Biochemist: The target is a Sce7726 family protein, or possibly one domain of it, and we start from a 69-residue minibinder.

Target: MRDRDVRQALHRKVLKEHHGDADTLVLDELGLRHGTCRVDIAVVNGYLHGYEIKSDADTLERLPSQVVTYGLVLDRATLVVGERHLAKAKPFLPAWWGIKVVTAGPRGGISFETAQPFAQNPTIDPLALAELLWRPEVVEILQEREAPPTLLRKPRGVLYKYLAETVELDELRPLIRQRLKARARWRGHRSPSSDAGSSTPTPTSTDSPL

Starting binder: MTIEELKDDIPFYTKAAKMLLGDVKKEAAKNDEYLRKSRARYIKVLLLAIAQIINHIIKLVEELIEKEQ

Co-folded model of the target and the binder:
Amino acid sequence: MRDRDVRQALHRKVLKEHHGDADTLVLDELGLRHGTCRVDIAVVNGYLHGYEIKSDADTLERLPSQVVTYGLVLDRATLVVGERHLAKAKPFLPAWWGIKVVTAGPRGGISFETAQPFAQNPTIDPLALAELLWRPEVVEILQEREAPPTLLRKPRGVLYKYLAETVELDELRPLIRQRLKARARWRGHRSPSSDAGSSTPTPTSTDSPL
Amino acid sequence: MTIEELKDDIPFYTKAAKMLLGDVKKEAAKNDEYLRKSRARYIKVLLLAIAQIINHIIKLVEELIEKEQ
């Protein structure tokens, strides 16, 4: 059972209602930490929920670092894991991670069982969350919030720090999600509901325009 | 767990902790003044993850000791 087959089944079965929801964006390959790490699938609505796939064909080598990186920014995370990997993967996961076990059904179809429900990530880092923004996006937000004009010329790290320190986390989280959704709307000239009958669009790299 | 499974798992988790420690060393070597707080927080969560893995290794070693009596 390969990652591509698991990914297709996950979109079709587990994420079906999200694809039909006009206020929800489903992304493949969301980049984190300036593109050094990528979440297999991100669901963007009132929460930023990442799904990581570790099929029986995968290794767990990158999972520990992925768990750390995802924990800086995601509201929710779910490991989608083959049975062979479940026992070895579980010690890497914080309690707030969901776990879905993926198996081939009797008729060869792919099925999912929830082994552990997800919960809210208690340890989101505001600065890491702000770092998900492209420079033009953080500049636009800071302009709307009347930040000093001299700040807007400074290195990107200064802008992220200012945003993370001056905006409370509960306000920052929706600002990030709004910008992620705006990327998809501009790119595709679409509503999420118009894509309901097709496979999920493949998001491109999150390389920042500078 | 069988003795063979324990002997396979201990080096598996040891390698995972070693890889995360390498990430700590890489982050600690960076000198970007404007990202110091983010870097420090990232190093902290890496170390907490390493500690969690080490605690699991200790449990595996304790079980191995008991089974090899």
């Amino acid at each position: 059972m390969r990652d591509r087959d698991v990914r297709q089944a996950l979109h079709r079965k587990v994420l079906k209602e999200h694809h039909g929801d006009a206020d929800t964006l489903v992304l493949d390959e969301l980049g984190l930490r300036h593109g050094t790490c990528r979440v297999d699938i991100a669901v963007v609505n009132g929460y930023l929920h990442g799904y990581e796939i570790k099929s029986d064909a995968d290794t767990l080598e990158r999972l520990p670092s992925q768990v750390v990186t995802y924990g800086l920014v995601l509201d929710r995370a779910t490991l989608v894991v083959g049975e062979r990997h479940l026992a070895k993967a579980k010690p890497f996961l914080p309690a707030w991670w969901g776990i879905k076990v993926v198996t081939a059904g009797p008729r060869g179809g792919i099925s999912f069982e929830t082994a552990q429900p997800f919960a809210q990530n208690p340890t989101i880092d505001p600065l890491a969350l702000a770092e998900l923004l492209w420079r033009p996006e953080v500049v636009e937000i800071l302009q709307e919030r009347e930040a000093p004009p001299t700040l807007l010329r400074k290195p990107r790290g200064v802008l992220y720090k200012y945003l993370a320190e001056t905006v409370e986390l509960d306000e920052l989280r929706p600002l990030i999600r709004q910008r992620l959704k705006a990327r998809a709307r501009w790119r595709g000239h679409r509503s999420p509901s118009s894509d309901a009958g097709s496979s999920t669009p493949t998001p491109t790299s999150t390389d920042s325009p500078l | 767990m069988t003795i063979e499974e324990l002997k396979d798992d201990i080096p598996f988790y040891t390698k995972a902790a070693k890889m995360l420690l390498g990430d700590v060393k890489k982050e600690a070597a960076k000198n970007d003044e404007y990202l110091r707080k983010s870097r420090a927080r990232y190093i902290k969560v890496l170390l907490l993850a390493i500690a969690q893995i080490i605690n699991h290794i200790i449990k595996l070693v304790e079980e191995l000791i008991e089974k090899e009596q």

Where is the site?

Structural biologist: Two binder helices lie against a largely helical surface, including target residues 60–72, 87–94 and 123–131. Every structure and binding effect here is computed, not measured.

Biochemist: What does V to F at position 45 of the binder do?

Structural biologist: Predicted binding is essentially unchanged. This second-helix side chain trades the target's V68 for L72, apparently swapping one hydrophobic contact for another. The starting design remains our baseline.

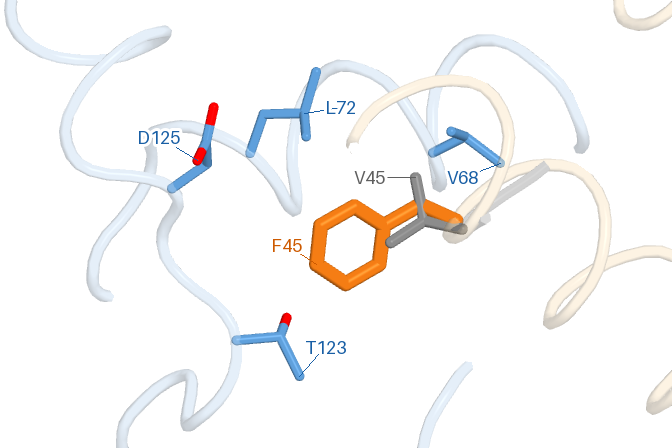
V to F at position 45 near target V68, L72, T123 and D125, with the old side chain gray, the new orange and the target blue. Each close-up shows one of several predicted models, with close polar atoms joined by dashes; the text follows the consensus of the predictions, so the two can differ.

Biochemist: And F to D at position 12, in the first helix?

Structural biologist: It is level by the score, so it isn't kept. Phenylalanine rests against the target's L60, K88 and F92. Aspartate retains only K88, but forms a salt bridge with it, which may offset the lost packing.

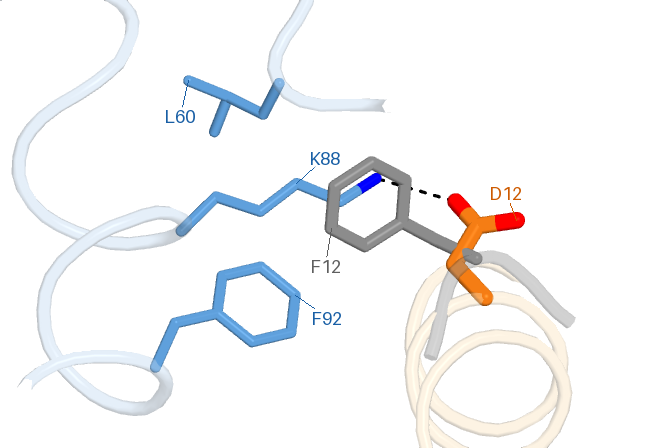
F to D at position 12, with target L60, K88 and F92.

Biochemist: What about D to W at position 9 with A to F at position 49?

Structural biologist: No real change in affinity is expected, and neither stays. Tryptophan gives up a salt bridge to target K88 to lie against A87 and K88. Phenylalanine reaches target P64, V67, V68 and F92, where alanine only grazed V68. Gains and losses may cancel.

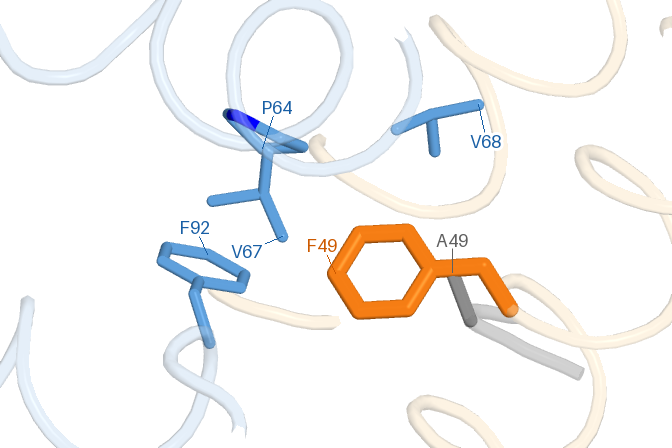
A to F at position 49, with target P64, V67, V68 and F92.

Biochemist: R to E at position 41, plus V to Y at position 45?

Structural biologist: The variant ties in silico and is set aside. A salt bridge to target D125 becomes a like-charge encounter, while tyrosine shifts to target L72. New salt bridges from the binder's D8 and K15 might compensate.

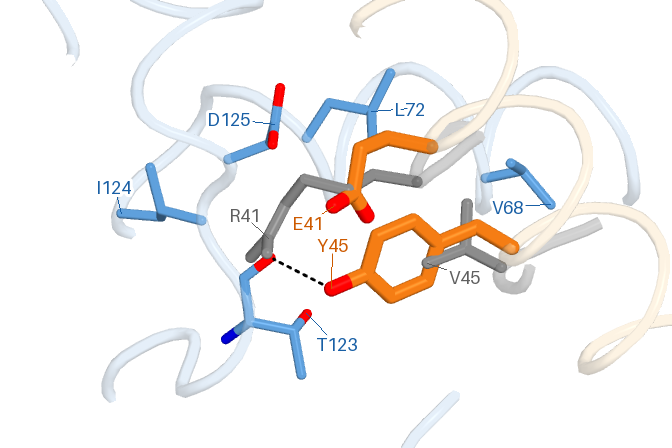
R to E at position 41 and V to Y at position 45, with target V68, L72 and D125.

Biochemist: M to Q at position 1 and N to D at position 31?

Structural biologist: Predicted affinity holds steady, as does the baseline. Neither loop position makes a lasting target contact, before or after.

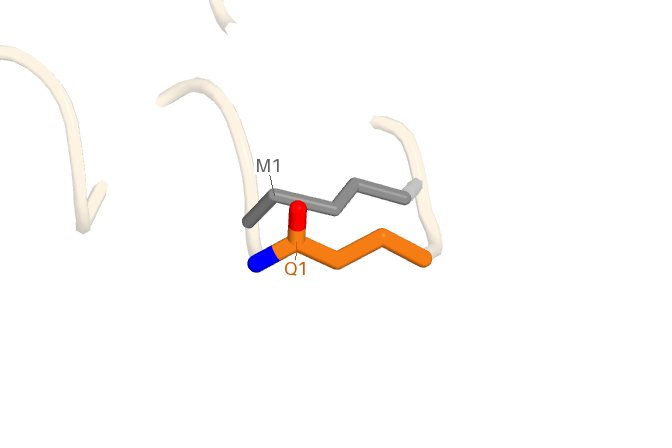
M to Q at position 1, with no target residue close enough to draw.

Biochemist: How about Y to H at position 13 with R to K at position 41?

Structural biologist: That is a far poorer predicted binder. Histidine still meets target P91 and F92, but loses tyrosine's packing against K88 and hydrogen bond to its backbone. Lysine preserves the bridge to target D125, so I suspect the shorter ring, though the pair can't prove it.

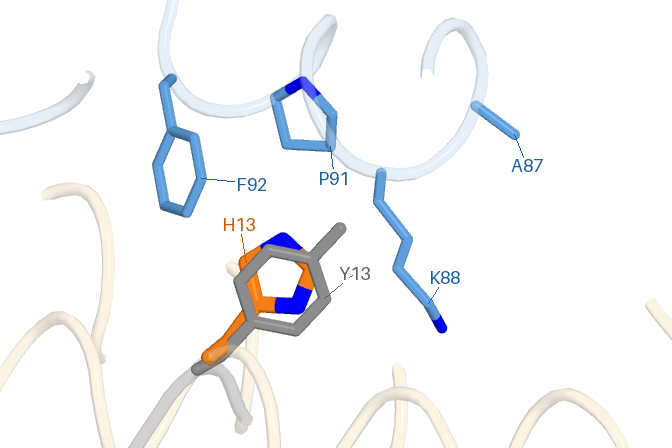
Y to H at position 13, with target A87, K88, P91 and F92.

Biochemist: F to L at position 12 with R to E at position 41?

Structural biologist: It underperforms badly in silico. Leucine touches target E61 and K88 but misses L60 and F92, and glutamate loses the D125 bridge. Glutamate was tolerated in an earlier pairing, which points tentatively to leucine.

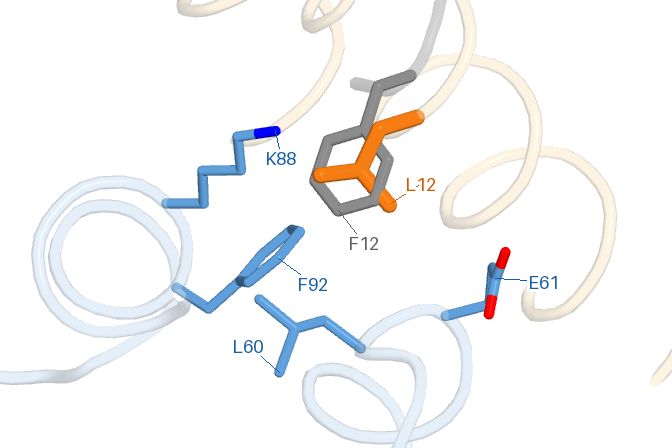
F to L at position 12, with target L60, E61, K88 and F92.

Biochemist: What happens with V to Q at position 45?

Structural biologist: It is expected to enhance affinity and becomes the baseline. Glutamine leaves target V68 for T123, and the binder's S38 gains a hydrogen bond to target D125. A long polar side chain may suit this polar loop, a benefit the aromatics didn't show.

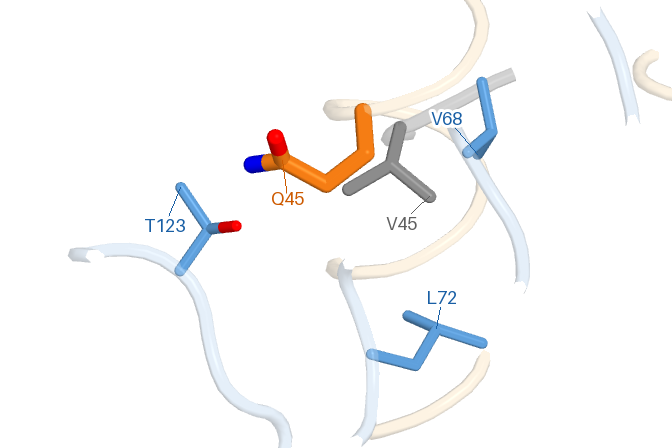
V to Q at position 45, with target V68, L72 and T123.

Biochemist: M to I at position 19 and D to I at position 23?

Structural biologist: They make little difference by the score and are dropped. These first-helix contacts persist: position 19 leans on target E61, and position 23 just brushes S65.

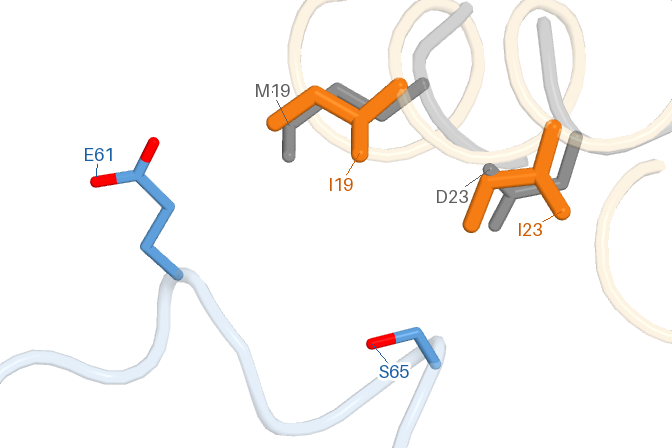
M to I at position 19 and D to I at position 23, with target E61 and S65.

Biochemist: L to Y at position 20 with Y to D at position 42?

Structural biologist: The pair is predicted to weaken binding sharply. Position 20 keeps target P64, adding a backbone hydrogen bond there, and exchanges S65 for V68. Position 42 abandons target R33, V68 and L72 and brings a negative charge beside D125. Lost packing plus repulsion seems likely, though neither mutation is isolated.

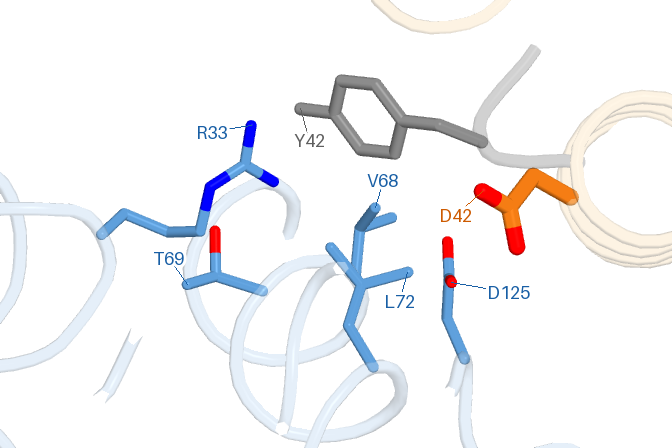
Y to D at position 42, with target R33, V68, L72 and D125.

Biochemist: K to A at position 67?

Structural biologist: It ties in silico and isn't retained. Near the end of the second helix, neither side chain engages the target steadily.

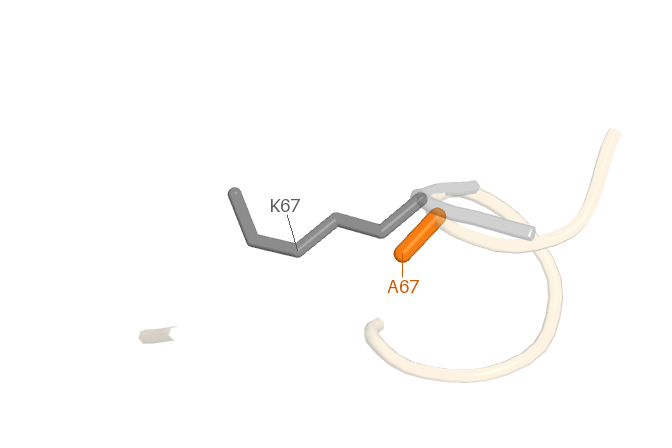
K to A at position 67, with no target residue within drawing range.

Biochemist: And K to E at position 59?

Structural biologist: Expected affinity is about the same, so the baseline stands. The charge reverses at a second-helix position with no consistent target partner.

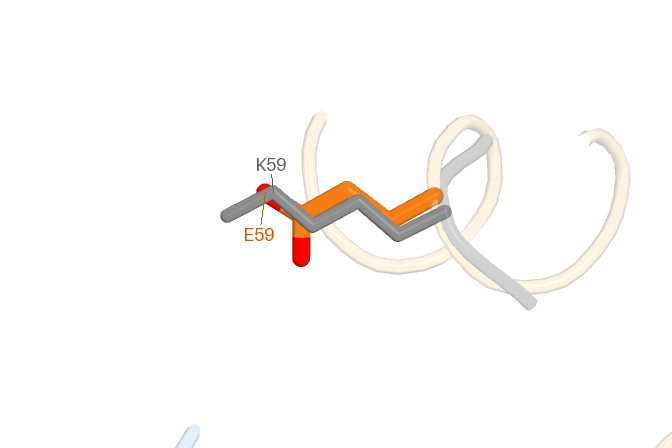
K to E at position 59, with no target residue near enough to show.

Biochemist: A to D at position 49 with Q to M at position 52?

Structural biologist: That variant is greatly inferior by the score. Aspartate presses a charge against hydrophobic target V68. Methionine contacts target F92, L93 and P94, but cannot reproduce glutamine's hydrogen bonds to the P91 and L93 backbone. The binder's Q45 also loses target T123. Either mutation could be responsible.

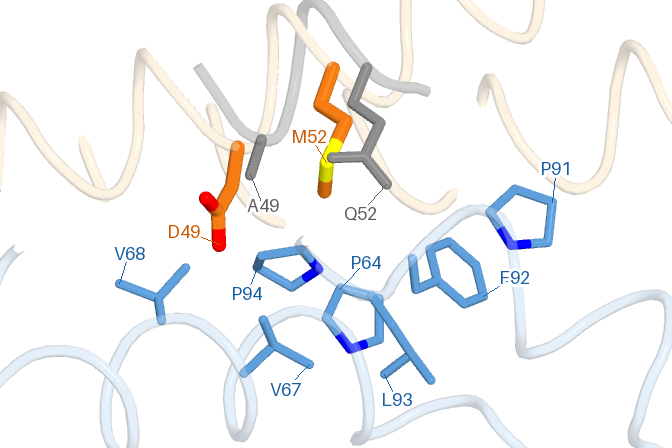
A to D at position 49 and Q to M at position 52, with target V68, P91, F92, L93 and P94.

Biochemist: What about F to L at position 12 alone?

Structural biologist: It is expected to reduce affinity substantially. Of target L60, K88 and F92, leucine holds only K88. Presumably it lacks both the ring's reach and aspartate's compensating salt bridge.

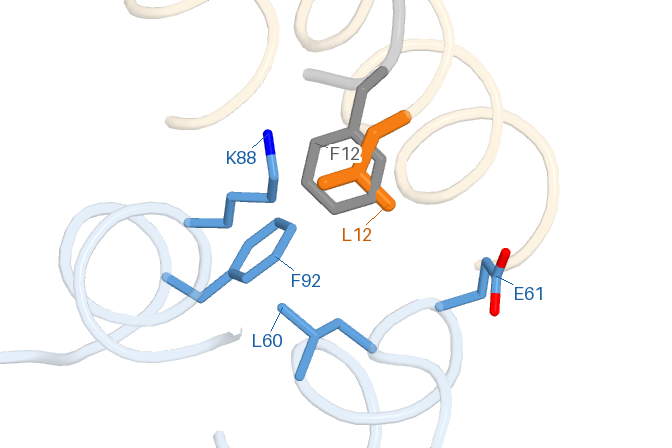
F to L at position 12 on its own, with target L60, E61, K88 and F92.

Biochemist: D to N at position 23 and Q to N at position 52?

Structural biologist: Predicted binding hardly moves, and neither is adopted. Position 23 still skims target S65. At 52, the shorter amide loses the hydrogen bond to target L93 but keeps the one to P91, which may suffice.

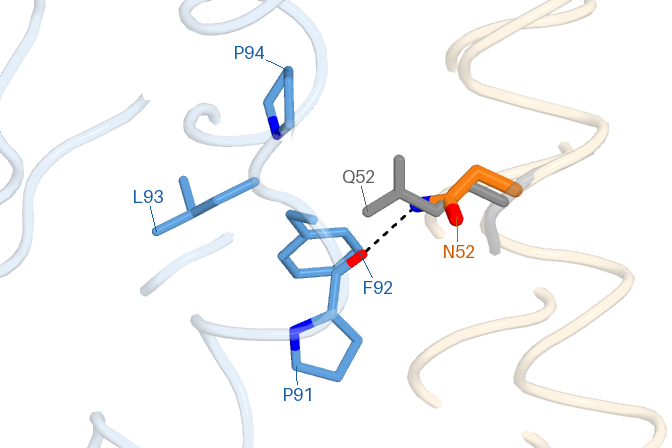
Q to N at position 52, with target P91, F92, L93 and P94.

Biochemist: D to K at position 23 with L to D at position 35?

Structural biologist: This outperforms the baseline in silico and replaces it. Lysine settles against target S65, and the binder's M19 moves from target E61 to P64 and S65. In the loop, aspartate largely gives up leucine's contact with target L127. Closer first-helix packing may help, but the credit can't be divided.

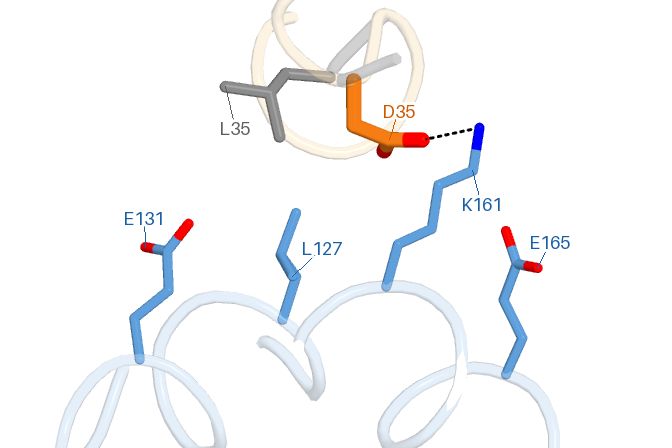
L to D at position 35, with target L127, E131, K161 and E165.

Biochemist: Y to Q at position 34?

Structural biologist: It is a comparable predicted binder and isn't kept. This loop residue exchanges packing with target L127 and a hydrogen bond to E131 for contact with V158 and a backbone hydrogen bond to K161, apparently an even trade.

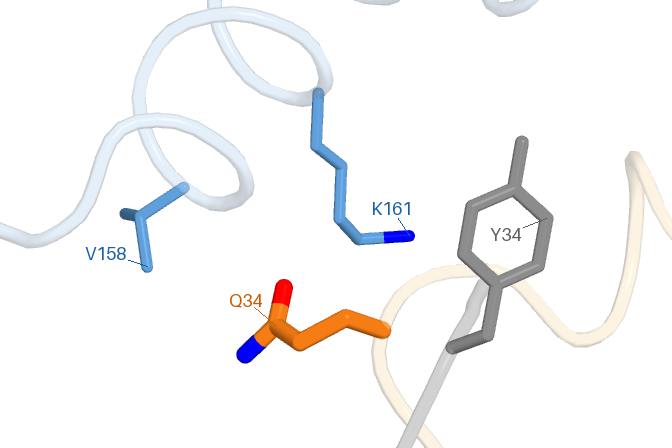
Y to Q at position 34, with the old binder overlaid on the new pose near target V158 and K161.

Biochemist: Which design comes out best overall?

Structural biologist: The one carrying V to Q at position 45, D to K at position 23 and L to D at position 35. It is superior to the start by the score, with a confidently predicted interface.

Final binder: MTIEELKDDIPFYTKAAKMLLGKVKKEAAKNDEYDRKSRARYIKQLLLAIAQIINHIIKLVEELIEKEQ

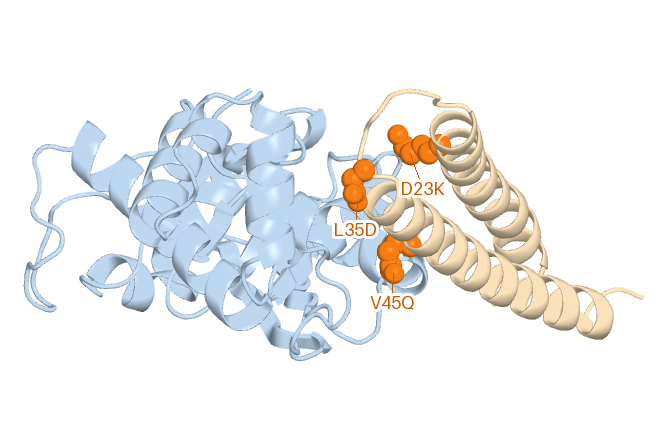
The final complex, with the target pale blue, the binder pale orange and side chains that differ from the start as orange spheres.

Biochemist: So what does this target want from a binder?

Structural biologist: The predictions favor aromatics at binder positions 12 and 13, against target K88 and F92, although aspartate is tolerated at 12. They favor tyrosine at 42 over target V68 and L72, glutamine at 45 beside T123, and an amide at 52 for the P91 backbone. Lysine at 23 and aspartate at 35 are favored as a pair.

They argue against leucine at 12. Judging only from paired mutations, they also discourage histidine at 13, aspartate at 42 or 49, and methionine at 52. Extra bulk at 45 or 49 brings no predicted gain, nor do the mutations outside the interface.